# An antibody Fv against a Catenibacterium DUF739 family protein

The starting design is an antibody Fv that sits on a mostly helical face of a DUF739 family protein from Catenibacterium sp.

Target sequence: MNEEISFDYSSLRGKIIEQFGTIKNFSEKWGHSYNTVSRKLNNKVSFSLQDIKETSKLLNIEPDEVPKYFFNLKVYKNKL

Starting design: VH: QVQLVQSGAEVKKPGESVKVSCKASGYTFTSYSMHWVRQAPGQGLEWMGWINPYNGNIQYNEKFKGRVTITADKSTSTAYMELSSLRSEDTAVYYCARFGYDNAYWGQGTTVTVSS VL: DIQMTQSPSSLSASVGDRVTITCKASQNIDEELAWYQQKPGKAPKLLISSANRLQSGVPSRFSGSGSGTDFTLTISSLQPEDFATYFCQQYLDFPYTFGQGTKVEIK

Structure prediction before any mutation:
């Protein structure tokens, strides 16, 4: 049971690029550094519930769309 | 079907202004940012700026600061780029573009020729 | 501004050749890099985003690699329709910046 839970943020990255042009510009509008946001998008740090609420407002993500953008589970591969 | 249709070619004299339109169809206009990129003959691509049509947020390439104005009309799903104080080096094809992670859509281009 | 430098500026190749084009960023851009194809009189067409993410409808003979500052576009077996100019573009930060282009010509 050594699997890490990670999420595929490709849809979220797409939404960010479509509306803000760059992840860096989105980060500034959200009030966080690029490095902080990049770490979340790369599964180094999780999105908190507050993070999901704030980013959903910025990106006009409806509650029923939240799973598509934040909880699209990646396929795990165990290291042997 | 996403389409970006631009206004026709323009011939201008130095010191004049040009306003290029870009009519969007096949998607919700206010859900995506619109960018402007130009290409001088035999040259690379040069980003001019962008607008978010939902909230009106705008950013310009500093190279064009004071000369470029980008606007959007939600009621007609049309973006505009106006370049003032034209110079001969402004001769280029001007594109509108909708950039995305999985897609990029470009207008057909508008040739602007600036000559005396 | 982040400068993008492509190499070579042009090349001549035959159908079936393996073609490699490189792009170097003046600073780390992670994987925020796209590759475009442009034919004369046409707007650019997106081939690859995120350094290696092949776009839908783009032939699998196209591939991208790299991260940070050094990026490569590879065409594994050049086809007649691949004779065009290719551009890299960074989208880490505004202004978006593009490489100067690589013209791929028929030998």
């Amino acid at each position: 049971m050594n699997e890490e839970i990670s999420f595929d943020y490709s849809s979220l990255r797409g939404k960010i690029i479509e509306q803000f042009g760059t992840i860096k510009n989105f980060s500034e509008k959200w009030g966080h550094s690029y490095n902080t946001v990049s770490r979340k998008l790369n599964n180094k740090v999780s999105f908190s519930l507050q993070d999901i609420k704030e980013t959903s407002k910025l990106l006009n993500i409806e509650p029923d769309e939240v799973p598509k953008y934040f909880f699209n589970l990646k396929v795990y591969k165990n290291k042997l | 079907q996403v389409q970006l249709v631009q206004s026709g070619a323009e011939v201008k004299k130095p010191g004049e202004s040009v306003k290029v339109s870009c009519k969007a169809s096949g998607y919700t206009f206010t859900s995506y940012s619109m960018h402007w990129v130009r290409q001088a003959p035999g040259q690379g691509l040069e980003w001019m700026g962008w607008i978010n049509p939902y909230n009106g947020n705008i950013q310009y390439n500093e190279k064009f600061k004071g000369r470029v104005t980008i606007t959007a009309d939600k009621s007609t799903s049309t973006a505009y780029m106006e370049l003032s104080s034209l110079r001969s080096e402004d001769t280029a094809v001007y594109y509108c573009a909708r950039f995305g992670y999985d897609n990029a859509y470009w207008g057909q281009g508008t040739t602007v020729t600036v000559s005396s | 501004d982040i400068q993008m430098t492509q190499s070579p500026s042009s090349l001549s190749a035959s159908v079936g050749d393996r073609v490699t084009i490189t792009c170097k960023a003046s600073q780390n851009i992670d994987e925020e890099l796209a590759w475009y194809q442009q034919k004369p009189g046409k707007a650019p067409k997106l081939l690859i985003s995120s350094a290696n993410r092949l776009q839908s409808g783009v032939p699998s003979r196209f591939s991208g690699s790299g991260s940070g500052t050094d990026f490569t576009l590879t065409i594994s077996s050049l086809q007649p329709e691949d004779f065009a100019t290719y551009f890299c573009q960074q989208y880490l930060d505004f202004p978006y910046t593009f490489g100067q282009g690589t013209k791929v010509e028929i030998k």

Every structure and every effect on binding here is computed, not measured. Numbering is sequential along each chain, not by an antibody scheme. Binder residues are labelled heavy or light; unlabelled residues belong to the target.

The heavy chain follows the target helix from S10 to F20. Heavy S33 and heavy N52 hydrogen-bond to the backbone of E18 and Q19, while heavy W50 rests against Q19 and F20. The light chain covers I17, the G21–T22 turn, K24, N25 and Y34, with salt bridges from light E32 to R13 and from light D93 to K24. Each step makes a few swaps in the parent, the best design so far.

## Step 1: heavy N52S + heavy Y101M

Heavy N52 hydrogen-bonds to the Q19 backbone, and heavy Y101 lies across S10, R13 and G14. Predicted binding is essentially unchanged, so the parent stays. The serine only grazes Q19, but heavy S31 gains a backbone hydrogen bond to it, and the methionine covers R13, G14 and I17. Gains and losses may cancel.

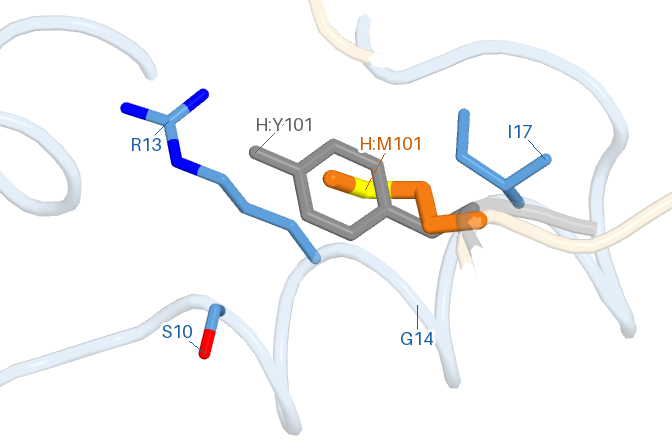
Heavy Y101M near S10, R13, G14 and I17, with the old side chain gray, the new one orange and target residues blue. The close-ups each come from a single predicted structure, whose polar contacts are dashed; the text goes by what most predictions agree on, which may be fewer bonds.

## Step 2: heavy S33R + heavy G100Y

Heavy S33 is hydrogen-bonded to the E18 backbone, and heavy G100 just brushes I17 and E18. The variant ranks far worse and is dropped. It has no reliable pose from which to read contacts. Both swaps put large side chains where small ones approach the helix, so crowding is a plausible cause.

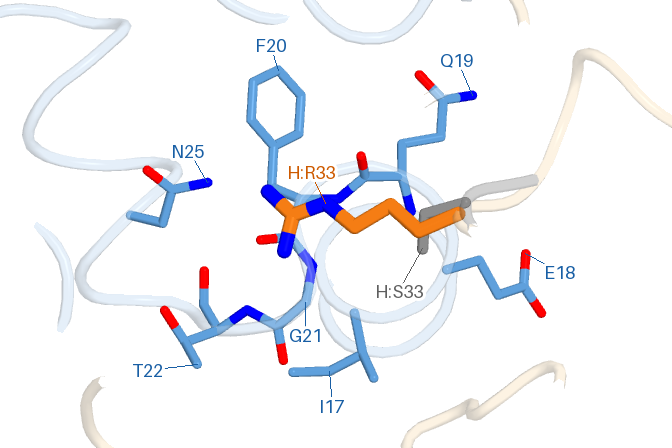
Heavy S33R beside target residues I17 to T22 and N25, with the variant laid onto the parent's pose.

## Step 3: heavy N57M + heavy G100D

Heavy N57 makes slight contact with K29, as heavy G100 does with I17 and E18. The calculation disfavors the pair, and the parent is kept. The methionine settles against F20 and K29, but the aspartate lands close to E18. Repulsion between the two carboxylates probably outweighs the added packing.

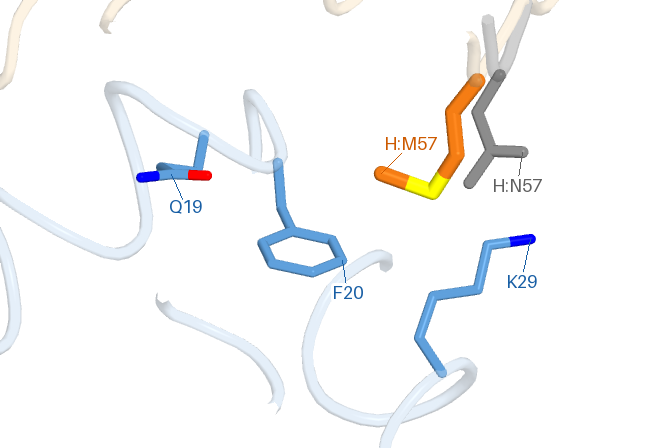
Heavy N57M with target Q19, F20 and K29.

## Step 4: heavy S31G + heavy S33P + light R53I + light Y91K

Heavy S31 skims Q19 and light R53 skims S10, while heavy S33 bonds to the E18 backbone and light Y91 leans on I17. Predicted binding is much weaker, and nothing is kept. The pose is too uncertain to assign contacts. Proline has neither a backbone NH nor a hydroxyl to offer E18, and lysine would put a charge by nonpolar I17; either could be responsible.

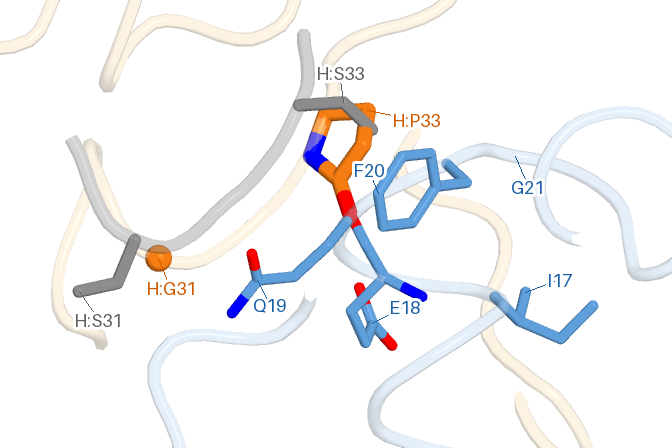
Heavy S33P and heavy S31G beside target residues I17 to G21.

## Step 5: heavy G100Y + light D30F

Heavy G100 sits at the edge of I17 and E18, and light D30 hydrogen-bonds to Y34. The modelled interaction gets weaker, leaving the parent in place. The tyrosine packs against I17, the phenylalanine against Y34, and light E32 picks up a hydrogen bond to Y34. These contacts do not readily explain the decline. Because a pose survives with heavy G100Y, heavy S33R looks the likelier cause of the collapse in step 2.

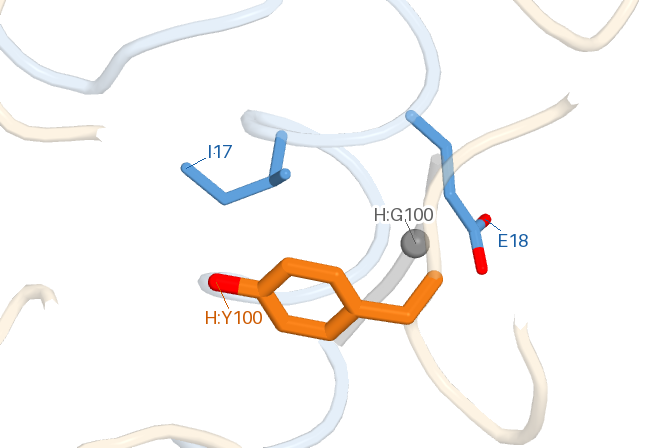
Heavy G100Y next to target I17 and E18.

## Step 6: heavy Y54R + light E32Y

Heavy Y54 has only marginal contact with N60, and light E32 forms the salt bridge to R13. This variant ranks better and becomes the parent. The arginine hydrogen-bonds to Q19 and the L58 backbone and lies against N60. The tyrosine hydrogen-bonds to R13 and reaches I23, while light E31 takes over the salt bridge. Both sites gain contacts without leaving R13 unpaired, which probably explains the improvement.

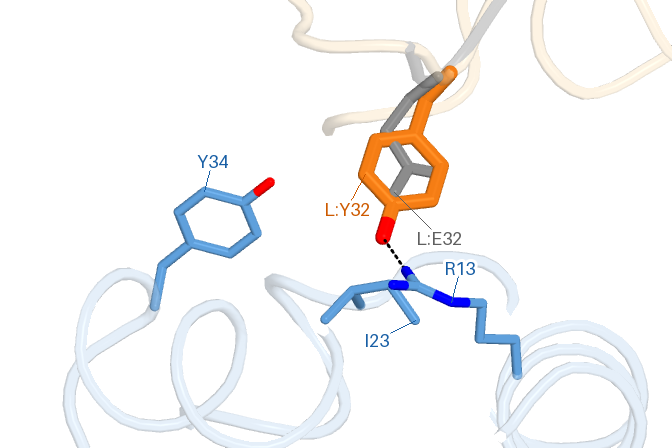
Light E32Y among target R13, I23 and Y34.

## Step 7: heavy D102H + light Y91I

Heavy D102 has no lasting contact with the target, and light Y91 rests on I17. The swaps are predicted to strengthen binding, and both are carried forward. The histidine meets S10 and hydrogen-bonds to its backbone. The isoleucine stays on I17, now joined by heavy Y101 and light Y32, which also packs against R13. Heavy R54 loses its bond to L58, and heavy Y101 leaves G14. A smaller residue at light 91 may let the neighboring rings close around I17, though neither swap is tested alone.

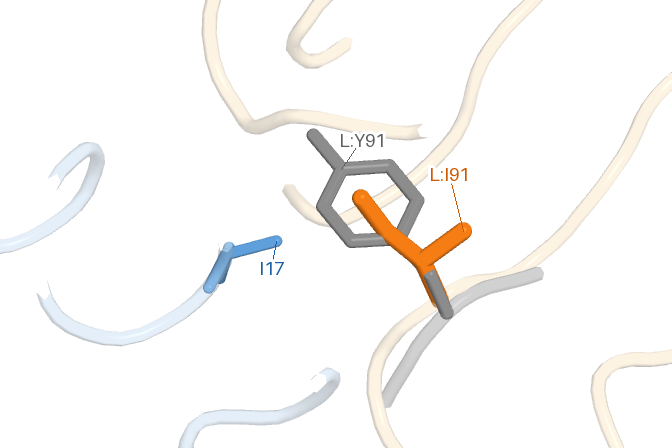
Light Y91I against target I17.

## Step 8: heavy N57D + heavy F99L + light L92F + light Y96I

Heavy N57 makes no steady contact here, and heavy F99 grazes I17. Light L92 lies against Y34, while light Y96 covers G21 and T22 and hydrogen-bonds to the G21 backbone. The calculation favors the set, which becomes the new parent.

Light F92 spans I23 and Y34 and forms a backbone-to-backbone hydrogen bond with K24. The other new residues touch only lightly: heavy D57 at K29, heavy L99 at I17 and light I96 at the turn. Heavy W50 gains G21 and heavy R54 regains L58 and N60, although heavy Y101 slips off S10 and light Y32 stops packing against R13. Closer seating of CDR-L3 on I23 and K24 is a plausible reason, but the credit cannot be divided among the swaps.

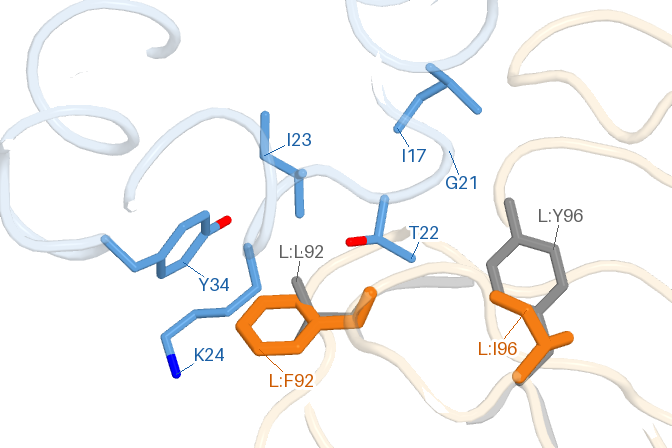
Light L92F and light Y96I with target I17, G21 to K24 and Y34.

## Step 9: heavy H102Q + light N28I

Heavy H102 touches S10 and bonds to its backbone; light N28 stays off the target. The ranking hardly moves, so the parent stands. The glutamine scarcely reaches S10, and the isoleucine finds no partner. The S10 hydrogen bond appears to contribute little.

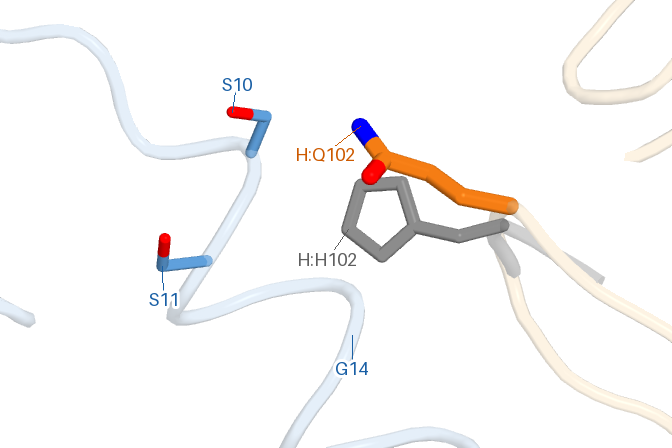
Heavy H102Q near target S10, S11 and G14.

## Step 10: light Y32M + light I91S

Light Y32 hydrogen-bonds to R13 and covers I17 and I23, and light I91 also covers I17. The modelled interaction gets far weaker, and the swaps are discarded. The methionine retains only I23, and the serine merely brushes G21 and T22. Light F92 loses I23 and its bond to K24, and light D30 stops packing against Y34; heavy S33 gains contact with Q19. Uncovering I17 from two sides probably loosens the light chain's whole fit.

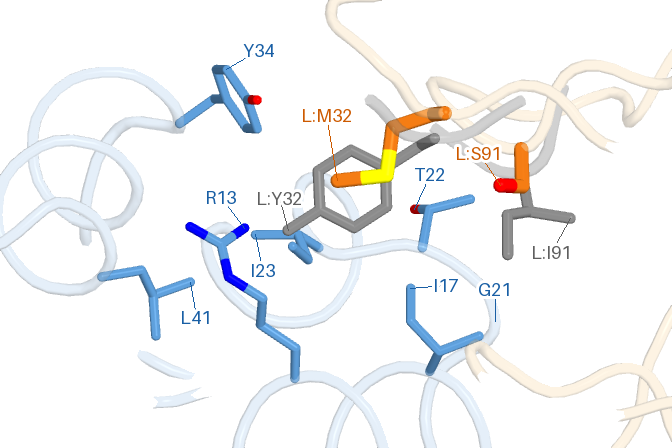
Light Y32M and light I91S with target R13, I17, G21 to I23, Y34 and L41.

## Step 11: light D30M + light Y32F

Light D30 lies against Y34 and hydrogen-bonds to it, while light Y32 contacts R13, I17 and I23. Predicted binding is weaker, so the parent is retained. The methionine moves from Y34 to S38. The phenylalanine keeps all three neighbors but cannot hydrogen-bond to R13. Either lost bond could matter, though step 5 also replaces light D30 with a nonpolar residue and also ranks worse.

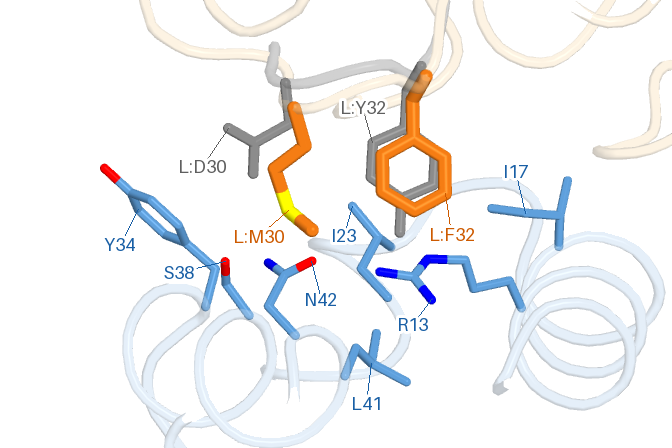
Light Y32F and light D30M with target R13, I17, I23, Y34, S38, L41 and N42.

## Step 12: heavy Y32H + light Y32F

Heavy Y32 rests against E18, and light Y32 bonds to R13 while covering I17 and I23. The variant ranks level with the parent and is not adopted. The histidine adds a hydrogen bond to E18, and the phenylalanine keeps I17 and I23. Unless the new bond masks a loss, the hydroxyl of light Y32 is dispensable, which points to light D30M as the problem in step 11.

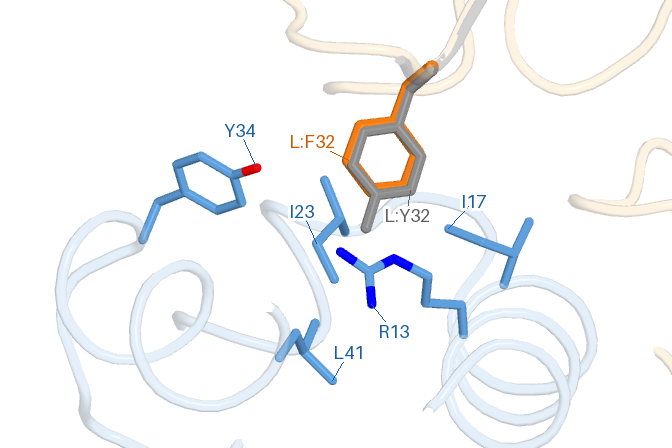
Light Y32F with target R13, I17, I23, Y34 and L41.

## Step 13: heavy H102D + light E31D

Heavy H102 bonds to the S10 backbone, and light E31 pairs with R13. The calculation shows no real preference, and the parent remains. Heavy D102 hardly contacts S10, the shorter light D31 loses R13, and heavy Y101 comes off G14. These polar contacts seem expendable, perhaps because water can replace them. Since reverting heavy 102 costs so little, light Y91I may be the more useful swap of step 7.

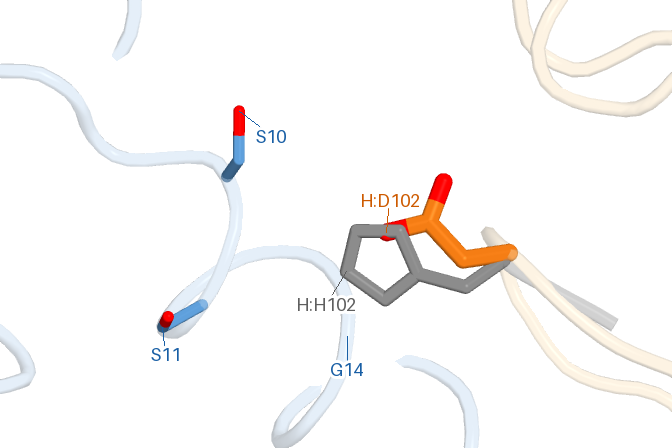
Heavy H102D near target S10, S11 and G14.

## Step 14: heavy H102Q + light D93H

Heavy H102 contacts S10, and light D93 lies against K24, close to the like-charged E28. Predicted binding stays about the same, as does the parent. The glutamine again only skims S10, and the histidine keeps the contact with K24. Removing a negative charge between a lysine and a glutamate may give up as much attraction as it relieves repulsion.

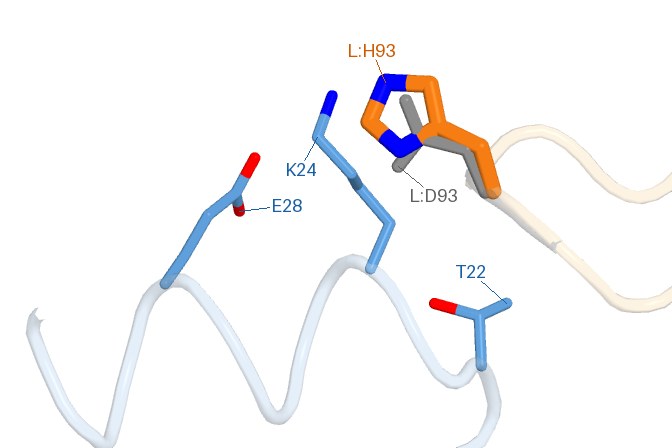
Light D93H with target T22, K24 and E28.

## Step 15: heavy Y32F + heavy Q59I

Heavy Y32 leans on E18, and heavy Q59 just reaches N25. The modelled interaction is comparable, and neither swap is kept. Each replacement touches its partner much as before, while heavy Y101 gains S10 and heavy R54 loses N60. The contact with E18 apparently needs no hydroxyl.

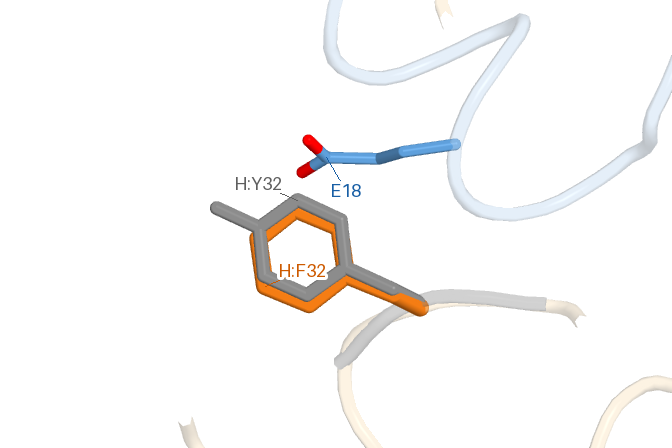
Heavy Y32F against target E18.

## Step 16: heavy S31A + light Y32F

Heavy S31 brushes E18 and Q19, and light Y32 contacts R13, I17 and I23. The variant ranks about even with the parent, which stays. The alanine is as peripheral as the serine, and the phenylalanine still covers I17 and I23. With no new hydrogen bond to compensate this time, the case grows that the ring is what counts at light 32.

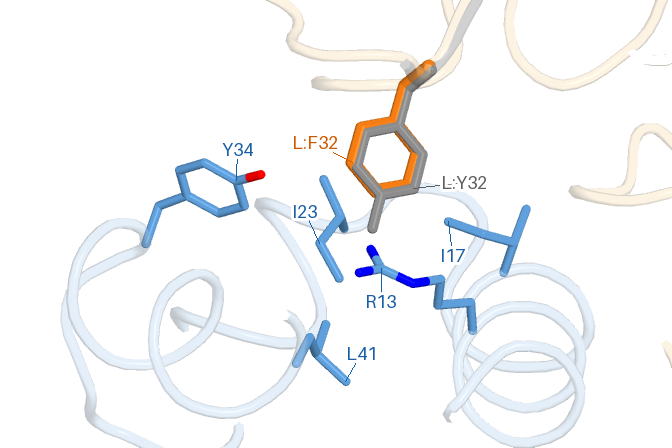
Light Y32F shown with target R13, I17, I23, Y34 and L41.

## Step 17: heavy Y32I + light F92D + light F94V + light I96V

Heavy Y32 rests on E18. Light F92 spans I23 and Y34 and bonds to the K24 backbone, light F94 covers G21, T22 and N25, and light I96 grazes the turn. The swaps are predicted to weaken binding and are dropped.

The isoleucine keeps E18. The aspartate makes backbone hydrogen bonds with I23 and K24 and both bonds to and touches Y34, but light V94 hardly reaches T22 and N25, and light V96 loses contact. Elsewhere, heavy Q59 bonds to N25, light D30 bonds to S38 and heavy Y101 gains S10, while heavy R54 loses L58 and N60 and light D30 stops packing against Y34. The extra hydrogen bonds probably cannot replace the lost aromatic cover.

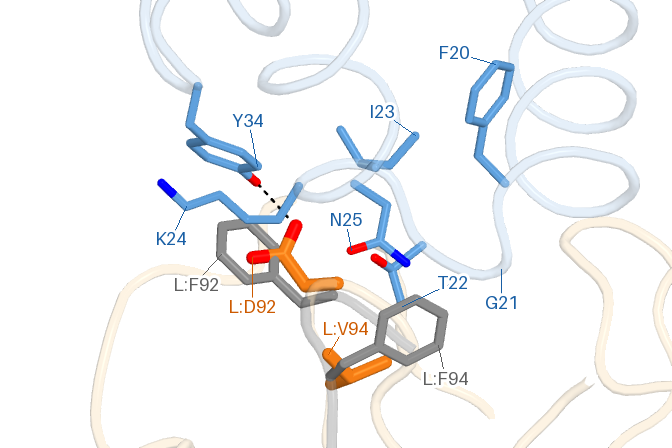
Light F92D and light F94V with target F20 to N25 and Y34.

## The final design

The best design is the one from step 8, which ranks far better than the start and has a confidently predicted interface. It carries heavy Y54R + N57D + F99L + D102H and light E32Y + Y91I + L92F + Y96I.

Final sequence: VH: QVQLVQSGAEVKKPGESVKVSCKASGYTFTSYSMHWVRQAPGQGLEWMGWINPRNGDIQYNEKFKGRVTITADKSTSTAYMELSSLRSEDTAVYYCARLGYHNAYWGQGTTVTVSS VL: DIQMTQSPSSLSASVGDRVTITCKASQNIDEYLAWYQQKPGKAPKLLISSANRLQSGVPSRFSGSGSGTDFTLTISSLQPEDFATYFCQQIFDFPITFGQGTKVEIK

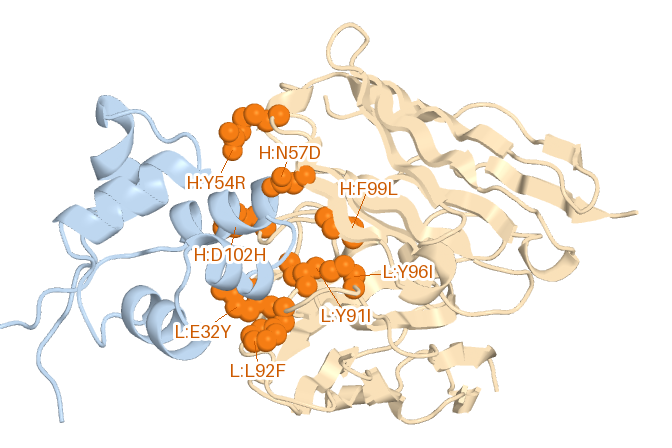
The whole final complex, with the target pale blue, the binder pale orange and side chains that differ from the start as orange spheres.

## What this target wants from a binder

The predictions favor nonpolar cover over I17, I23, Y34 and the G21–T22 turn. That means an aromatic ring at light 32, either tyrosine or phenylalanine, an isoleucine at light 91, and phenylalanines at light 92 and 94. They also favor polar partners at particular sites: a small serine at heavy 33 for the E18 backbone, an aspartate at light 30 for Y34, and an arginine at heavy 54 reaching Q19 and L58. These roles are inferred from swaps made in combination.

The calculation is tolerant at heavy 31 and 102 and light 31 and 93, and accepts several kinds of ring at heavy 32. It disfavors variants with arginine or proline at heavy 33, tyrosine or aspartate in place of heavy G100, a nonpolar residue at light 30, or lysine or serine at light 91. Above all, the predictions favor keeping the hydrophobic patch covered over trading that cover for more hydrogen bonds.